Optimizing a nanobody against a RICIN domain-containing protein from Streptomyces, edit by edit

The surface this nanobody covers is a mixed one: a patch of strands and loops where greasy side chains sit among tyrosines and several arginines, with an acidic residue close by. The target is a RICIN domain-containing protein from Streptomyces, and the sequence below may be only one domain of it. Every structure and every binding outcome here came out of a prediction model, not a lab measurement, so whether any of these designs really binds is unknown.

Target sequence: MKKRQASLTVRTRIAALALGLGTLVTGLFPGSASASGASASQAGVAAAGTEFVSLGTLRCLDSNGRGDVYTLRCNYGDYQRWEGTASFNSPGLIRNVATGLCLQRPTTDRGPIIADRCRPNYGPQMWKLRTTGSPEAEIYSGSACLDSNAAGSVYALGCNGGNYQKWYRVYRPA

Starting nanobody sequence: QVQLQESGGGLVQAGGSLRLSCAASGNTSEDMTMGWYRQAPGKEREFVAAIRRDGNAHYADSVKGRFTISRDNAKNTVYLQMNSLKPEDTAVYYCASSDTPYWGQGTQVTVSS

The two are predicted to dock like this:
């Protein structure tokens, strides 16, 4: 049985195994204060948003309250739903529905992806989509693409056109 | 570990149909997503189709409208119905699952003109 590896042109960069030590930087509003009451009772309900499924692994982009970002088997929950202003036409944020934290690349073009307090117009949090097939896309910031591997790691890497850098989108309304 | 067993490949004339099957066995999960990839000689392996536990299916543009993916959750089996086959569909077809990084052995599909 052959292990699913990146093609000869796709490098499996085990860039960061920072799976347990994401710094939680949750400003003064870890959840929106305006949403805490009745919205807290709805926080467990799937909200409108986009799931991102890796074409390399068939797993969904996931995050947690510590700001770790990884892929897991799709579970249809809010930790795997994303929203924001990133689009095919303009850069923007990609914010986790469950945590309110935004995807962030390192300041270089490779290394671990985290989720952190959203900062509009902060370059490492500005992502743009580029079609590779409908509904598939590359998701990039600066010169780096959102990449993944068979171990569930998610990291920034130079864009290479491989399946680990291709994500199809599933829109799941609330 | 999860094992994947493909079957149903063969030789077929252009315009014909073929149905592939892939049975998953071992330590499978209810939530796994299953799919198909293919590799033609001298080309990179490419995505064909995937189906999630809830029946949501995604297709590569090159096969949309001609291929249908389905699953039987009781049998842990995914199917690929391939209609209106073209010579460019000739490839080894591999089953994949979100529960294993390993490919199956693949099944050859050859479409003659």
């Amino acid at each position: 049985m052959k292990k699913r590896q990146a093609s000869l042109t796709v490098r499996t960069r085990i860039a960061a195994l920072a799976l347990g030590l994401g710094t939680l930087v949750t400003g003064l509003f870890p959840g929106s204060a305006s949403a805490s009451g009745a919205s807290a009772s709805q926080a467990g309900v799937a909200a409108a948003g986009t799931e991102f499924v890796s074409l390399g692994t068939l797993r969904c982009l996931d995050s947690n309250g510590r700001g770790d970002v990884y892929t897991l088997r799709c579970n249809y929950g809010d930790y795997q739903r994303w929203e924001g202003t990133a689009s095919f036409n303009s850069p923007g944020l990609i914010r986790n529905v469950a945590t309110g934290l935004c995807l962030q690349r390192p300041t270089t073009d490779r290394g671990p992806i985290i989720a952190d307090r959203c900062r509009p117009n902060y370059g490492p949090q500005m992502w743009k989509l580029r079609t590779t097939g409908s509904p598939e896309a590359e998701i990039y910031s600066g010169s780096a693409c959102l990449d993944s591997n068979a171990a569930g790691s998610v990291y920034a890497l130079g864009c290479n056109g491989g399946n680990y850098q291709k994500w199809y989108r599933v829109y799941r309304p609330a | 570990q999860v094992q994947l067993q493909e079957s149903g490949g063969g030789l077929v004339q252009a315009g014909g149909s073929l149905r592939l099957s892939c049975a998953a066995s071992g330590n499978t999960s209810e939530d796994m997503t299953m799919g198909w990839y293919r590799q033609a000689p001298g080309k990179e392996r490419e995505f064909v189709a995937a189906i999630r536990r809830d029946g949501n299916a995604h297709y590569a543009d090159s096969v949309k409208g001609r291929f249908t993916i389905s699953r039987d959750n009781a049998k842990n089996t995914v199917y690929l119905q391939m209609n209106s086959l073209k010579p460019e569909d000739t490839a080894v077809y591999y089953c994949a699952s979100s529960d294993t990084p390993y490919w199956g052995q693949g099944t050859q599909v050859t479409v003659s003109s």

Numbering runs sequentially along each chain as shown, so the nanobody positions don't follow an antibody numbering scheme.

On the target, the strands contribute E51, V53, L58, R59, Y168, V170 and R172, and the loops add L55, R73, C74, Y76, S134 and P135, among others. In the starting model, the binder's CDR1 reached R73 through S29 and D31, and L58 through T33. In CDR2, R52 paired with E51 but also sat near the like-charged R172, R53 and D54 met Y76, and H58 lay against P135 and Y168. In CDR3, S98 touched L58 and R59, while its neighbors ran along the target's first few residues. Each edit below was made on the best design so far and carried forward only if it became the new best.

1. Introduced into this binder, T33V was predicted to be a severe setback for binding. T33 is in CDR1, where its side chain rested against the target's L58. With valine there, the model no longer settled on a dependable placement. The two side chains are close in size, so the likelier culprit is the lost hydroxyl, though the contacts don't prove it. T33 stayed.

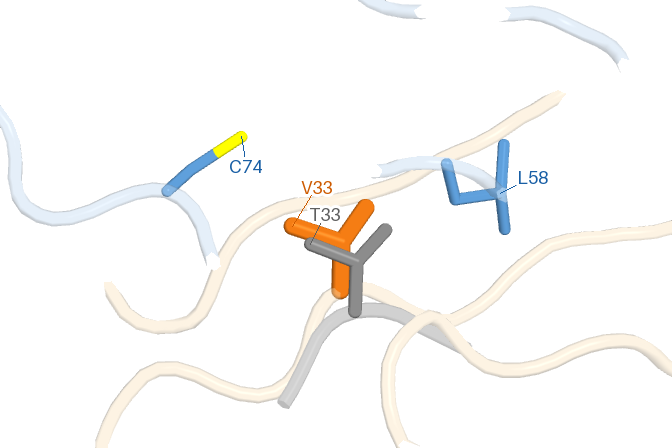
Close-up of T33V, with the old side chain in gray, the new one in orange and the target's L58 and C74 in blue. In every panel, a dashed line is a polar contact in that particular model; the text goes by what most predictions agree on, which may be fewer bonds.

2. It seems that the R53W variant would bind the target far less strongly than the best design so far, going by the prediction. R53 sits in CDR2, where its backbone hydrogen-bonded to the target's Y76 and its side chain lay against the same tyrosine. The tryptophan version had no reliable placement. A bulky, uncharged ring probably couldn't stand in for a long, charged side chain here. R53 was kept.

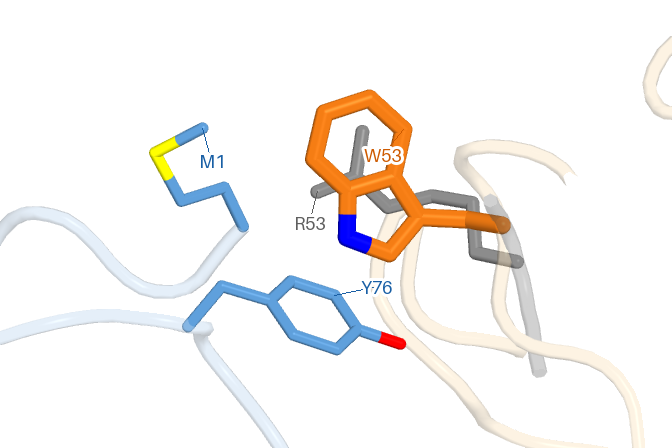
Close-up of R53W, with the target's M1 and Y76.

3. Against the best design so far, S29Y + T33I + S98Y was predicted to leave a much poorer binder. The first two edits are in CDR1 and the third is in CDR3. Before, S29 hydrogen-bonded to the target's R73, T33 touched L58, and S98 touched L58 while its backbone hydrogen-bonded to R59. The model gave the triple variant no trustworthy position. All three edits add bulk, which may be the problem, but this design can't say which one did the damage. None was carried on.

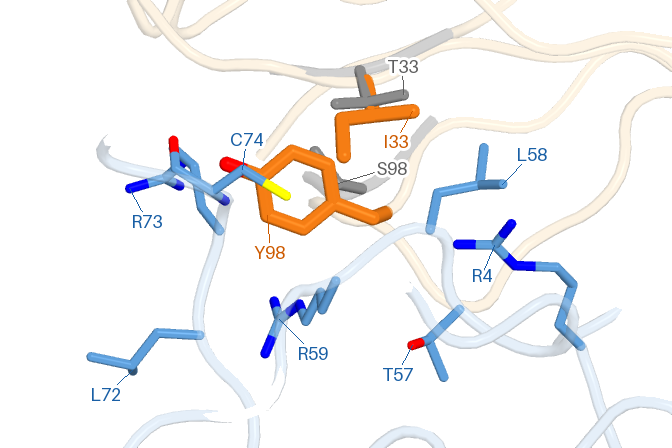
Close-up of S98Y and T33I, the variant laid onto the earlier design's pose, with the target's R4, T57, L58, R59, L72, R73 and C74.

4. I'd call G35T a clear loser for binding the target, as far as the prediction goes. G35 is at the end of CDR1 and only grazed the target's L58, so there was little direct contact to lose. Even so, the threonine variant had no dependable placement. Glycine has no side chain, so the added bulk may have disturbed the loop or its surroundings. The glycine remained.

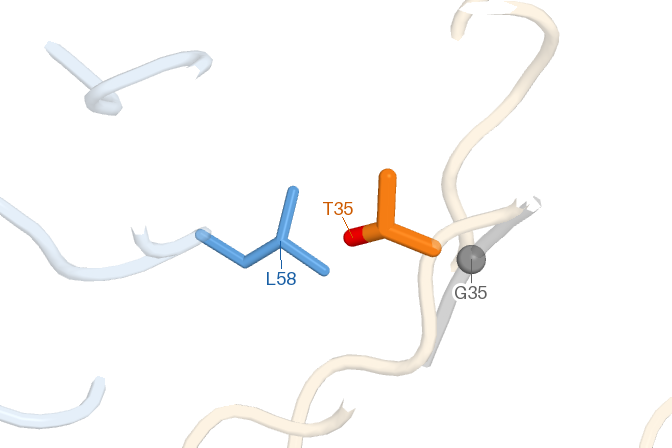
Close-up of G35T, the variant laid onto the earlier design's pose, with the target's L58.

5. D31W + M34E + S97Y is worth a look, because together the edits were predicted to impair binding badly. D31 and M34 are in CDR1, S97 in CDR3. D31 had been against the target's R73, and the tryptophan moved over to Y76 instead. M34 had only a marginal contact with L58, and the glutamate was no different. S97 lost its backbone hydrogen bond to R4 on becoming tyrosine. Giving up an acid beside an arginine may have hurt, but the three edits can't be separated. All were dropped.

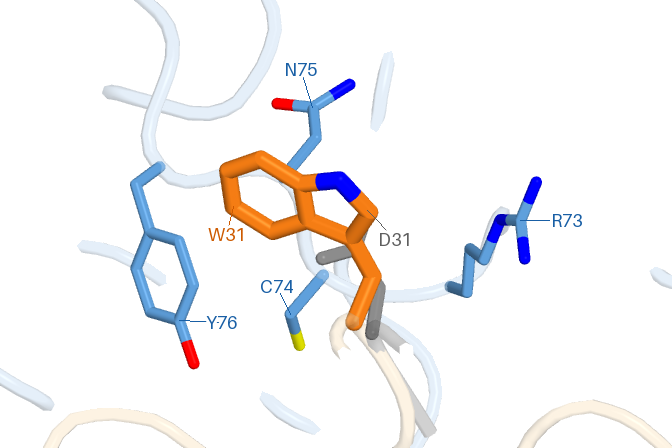
Close-up of D31W, with the target's R73, C74, N75 and Y76.

6. Introduced into this binder, R53I + H58L + S98L was predicted to be a major setback for binding. The first two edits are in CDR2, the last in CDR3. They replaced R53 at the target's Y76, H58 against P135 and Y168, and S98 beside L58 and R59. No believable placement came out. All three swaps put a greasy side chain where a polar one had been, which probably suited this partly charged surface poorly, though the blame can't be divided among them. The best design so far was unchanged.

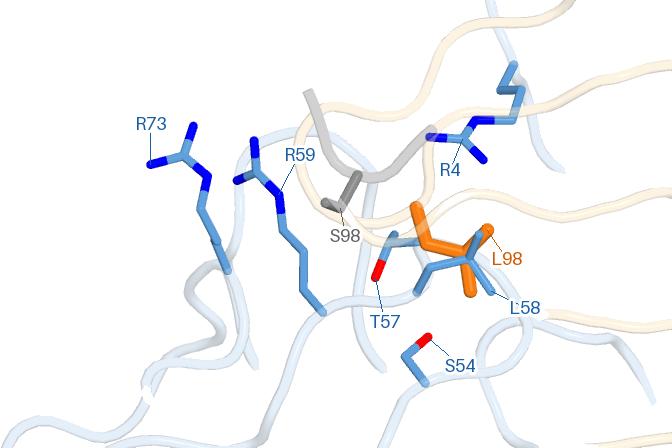
Close-up of S98L, the variant laid onto the earlier design's pose, with the target's R4, S54, T57, L58, R59 and R73.

7. It seems that the S29G + T33L + R52N variant would bind the target far less strongly than the best design so far, again by prediction. S29 and T33 are in CDR1, R52 in CDR2. S29 had its hydrogen bond to the target's R73, T33 its contact with L58, and R52 its salt bridge with E51 plus contacts with C74, Y76 and V170. The model couldn't place the variant with any confidence. Asparagine is shorter than arginine and uncharged, so it could not have kept that salt bridge, but the other two edits may matter just as much. None was kept.

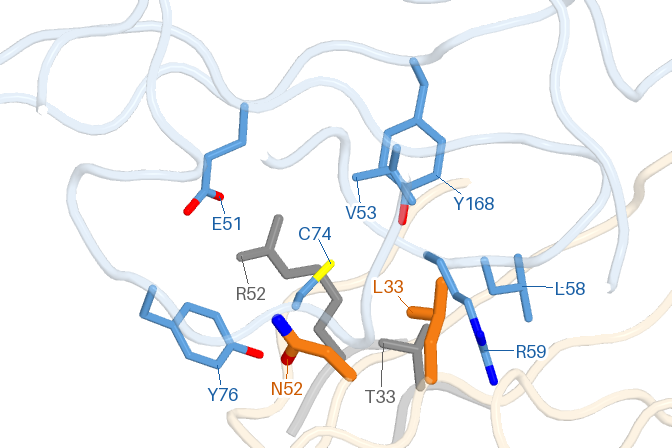
Close-up of R52N and T33L, the variant laid onto the earlier design's pose, with the target's E51, V53, L58, R59, C74, Y76 and Y168.

8. Against the best design so far, S29D was predicted to leave a better binder. This is the CDR1 position that had hydrogen-bonded to the target's R73. The aspartate stayed against R73 and formed a salt bridge with it. Placing a negative charge next to a positive one is the natural explanation for the gain. S29D was carried forward, so position 29 was now D29.

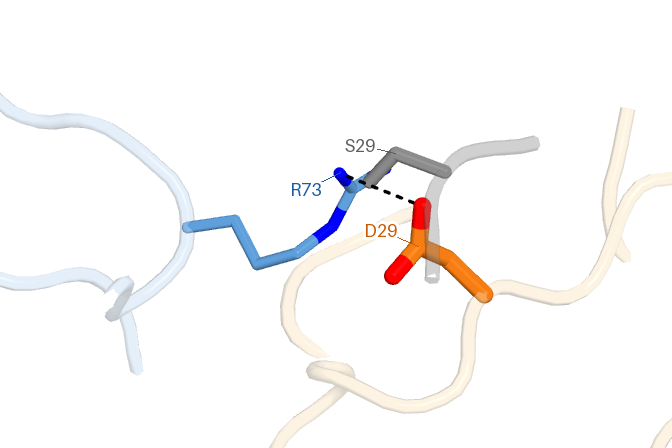
Close-up of S29D, with the target's R73.

9. I'd call R53W a clear loser for binding the target on this background too, according to the prediction. This was the same CDR2 edit as before, now tried with D29 in place. R53 still had its backbone hydrogen bond to the target's Y76 and its side chain against that ring, and once more the tryptophan variant had no reliable placement. The new charge in CDR1 evidently didn't make tryptophan any more acceptable in the model. R53 stayed.

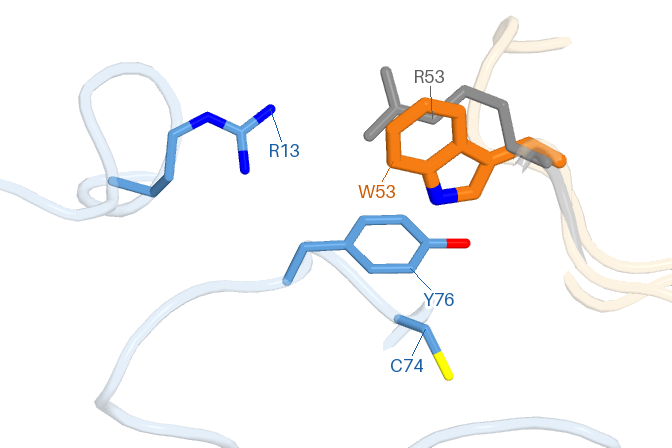
Close-up of R53W, the variant laid onto the earlier design's pose, with the target's R13, C74 and Y76.

10. S98K is worth a look, because it was predicted to impair binding badly. S98, in CDR3, was touching the target's L58. With lysine, the model lost a dependable position. Lysine is much larger than serine and brings a positive charge to an area that already holds R59 and R73, so size, repulsion or both could be responsible. The serine was retained.

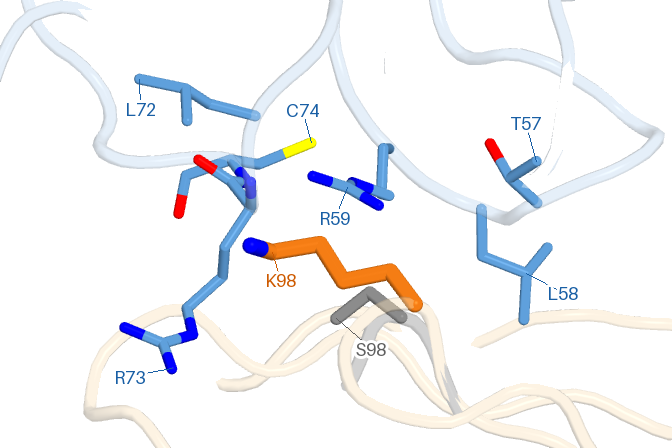
Close-up of S98K, the variant laid onto the earlier design's pose, with the target's T57, L58, R59, L72, R73 and C74.

11. Introduced into this binder, T33I was predicted to be a severe setback for binding. Here the CDR1 edit was on its own, and the variant could be placed. The isoleucine kept the target's L58 and even added C74. Meanwhile, the binder's D31 came away from R73 and R52 from V170. So more greasy contact at position 33 didn't pay, which again hints that threonine's polar group or smaller size matters. T33 was kept.

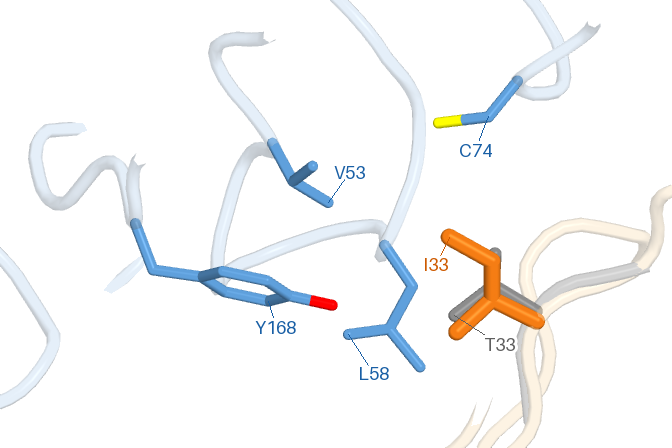
Close-up of T33I, with the target's V53, L58, C74 and Y168.

12. It seems that the T28I + R52M + H58Y variant would bind the target more strongly than the best design so far, by the model's reckoning. T28 is in CDR1 and had no lasting contact with the target before or after. In CDR2, R52 gave up its salt bridge with E51, but also its place near the like-charged R172. As methionine it lay against V53, C74, Y76 and V170. Y58 kept Y168 but not P135, and nearby N56 gained a hydrogen bond to Y168. A greasy side chain among greasy neighbors is a plausible reason for the gain, but the credit can't be split. All three edits were carried forward.

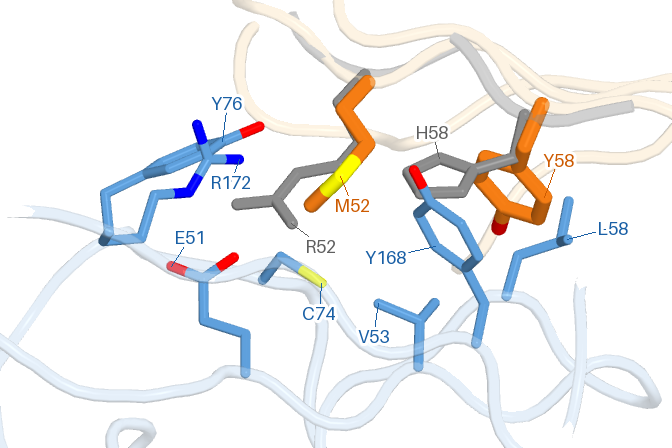
Close-up of R52M and H58Y, with the target's E51, V53, L58, C74, Y76, Y168 and R172.

13. Against the best design so far, N56G was predicted to leave a much poorer binder. N56, in CDR2, had just gained its hydrogen bond to the target's Y168. Glycine has no side chain, and that bond disappeared. Y37 in the framework picked up contact with L55, which didn't make up for it. Losing the polar side chain is the simplest reading. N56 stayed.

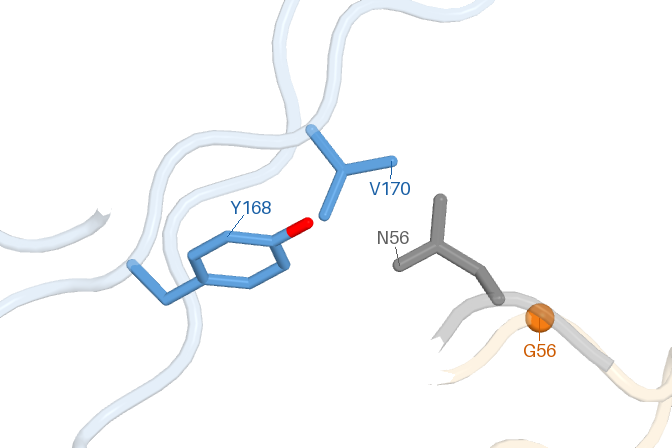
Close-up of N56G, with the target's Y168 and V170.

14. I'd call S97G neutral for binding the target, at least as predicted. S97, in CDR3, had only slight contact with the target's T57 and L58, and the glycine was the same. Elsewhere, D99 formed a salt bridge with R59 and T100 hydrogen-bonded to R4, while D31 came off R73. These changes may have roughly cancelled out. The edit wasn't carried forward, so S97 remained.

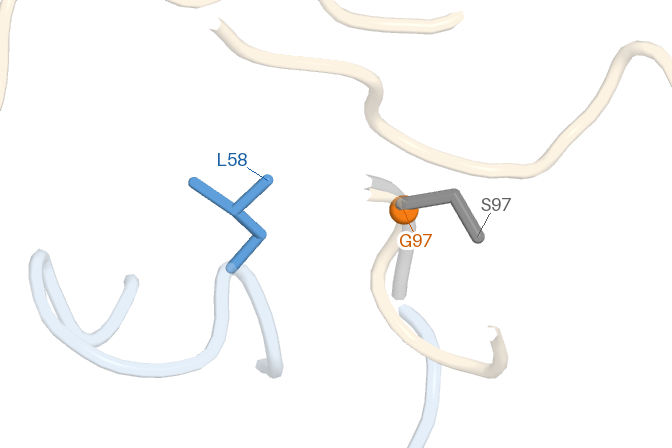
Close-up of S97G, the old binder laid onto the new pose, with the target's L58.

15. Y58V is worth a look, because it was predicted to impair binding badly. It replaced the tyrosine recently brought into CDR2. The valine still touched the target's Y168, but the whole binder shifted, N56 lost its hydrogen bond to Y168, and D31 lost R73. Valine is smaller and not aromatic, so it probably filled the space beside Y168 less well. Y58 was kept.

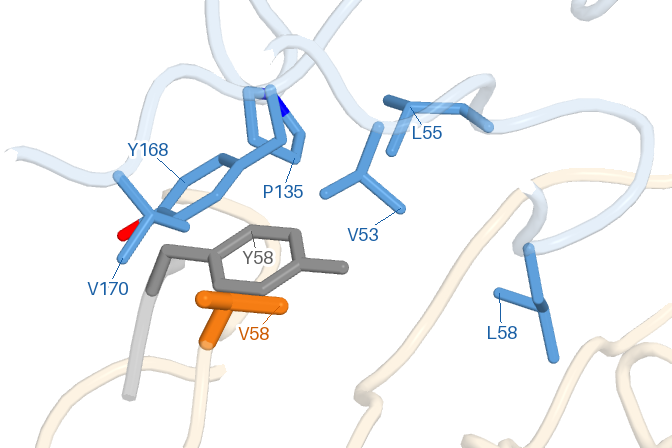
Close-up of Y58V, with the target's V53, L55, L58, P135, Y168 and V170.

16. Introduced into this binder, S98L was predicted to be a major setback for binding. This time the CDR3 edit stood alone. S98 had been against the target's L58 and R73, with its backbone hydrogen-bonded to R59. The leucine variant had no trustworthy placement. Since lysine had also failed here, excess size looks like the common thread. S98 stayed.

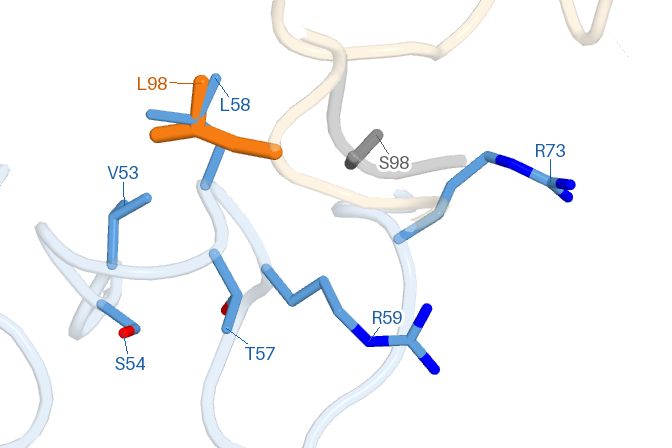
Close-up of S98L, the variant laid onto the earlier design's pose, with the target's V53, S54, T57, L58, R59 and R73.

17. It seems that the D29I variant would bind the target more strongly than the best design so far, again only as a prediction. D29, in CDR1, had its salt bridge with the target's R73. The isoleucine gave that up and touched nothing on the target. D31 also left R73, while M32 moved against it. The contacts don't really explain this gain. They do show that the acid at position 29, though an improvement on serine, wasn't essential. D29I was carried forward.

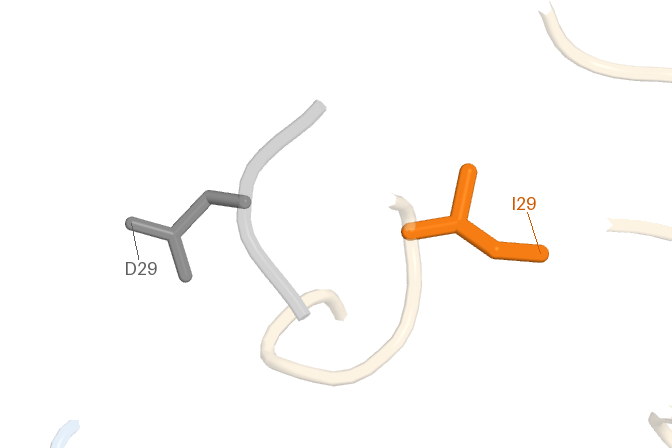
Close-up of D29I, the old binder laid onto the new pose, with no target residue close enough to be drawn.

That last variant was the best design overall, predicted to bind far better than the starting nanobody. It differs from the start by T28I + S29I + R52M + H58Y.

Final nanobody sequence: QVQLQESGGGLVQAGGSLRLSCAASGNIIEDMTMGWYRQAPGKEREFVAAIMRDGNAYYADSVKGRFTISRDNAKNTVYLQMNSLKPEDTAVYYCASSDTPYWGQGTQVTVSS

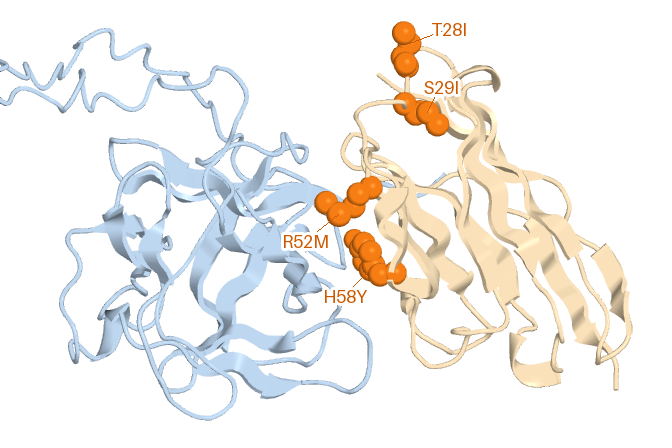
The whole final complex, with the target in pale blue, the binder in pale orange and the side chains that differ from the start as orange spheres.

So what does this target want from a binder, going by the predictions? At position 33, beside the target's L58, they favored threonine: valine and isoleucine each failed alone, and leucine failed in a group. At position 98, by L58, R59 and R73, they favored a small serine. Leucine and lysine failed alone, and tyrosine failed in company. Position 53, at Y76, favored arginine. Tryptophan failed on two backgrounds, and isoleucine failed alongside other edits.

Around Y168, the predictions favored a polar N56 and an aromatic Y58. Glycine at 56 and valine at 58 were both costly, although tyrosine's own benefit over histidine was never isolated. Methionine at 52 suits the greasy pocket of V53, C74 and Y76, but it arrived with two other edits, so its share is uncertain. G35 is best left alone.

Charge still has its place: in the final model, D54 paired with R172 and D99 with R73. At position 29, though, both aspartate and then isoleucine brought gains, so an acid there is an option, not a requirement. Position 97 tolerated glycine. What the predictions say to avoid is bulk at 98, purely greasy replacements at 33, and removing the side chain at 56.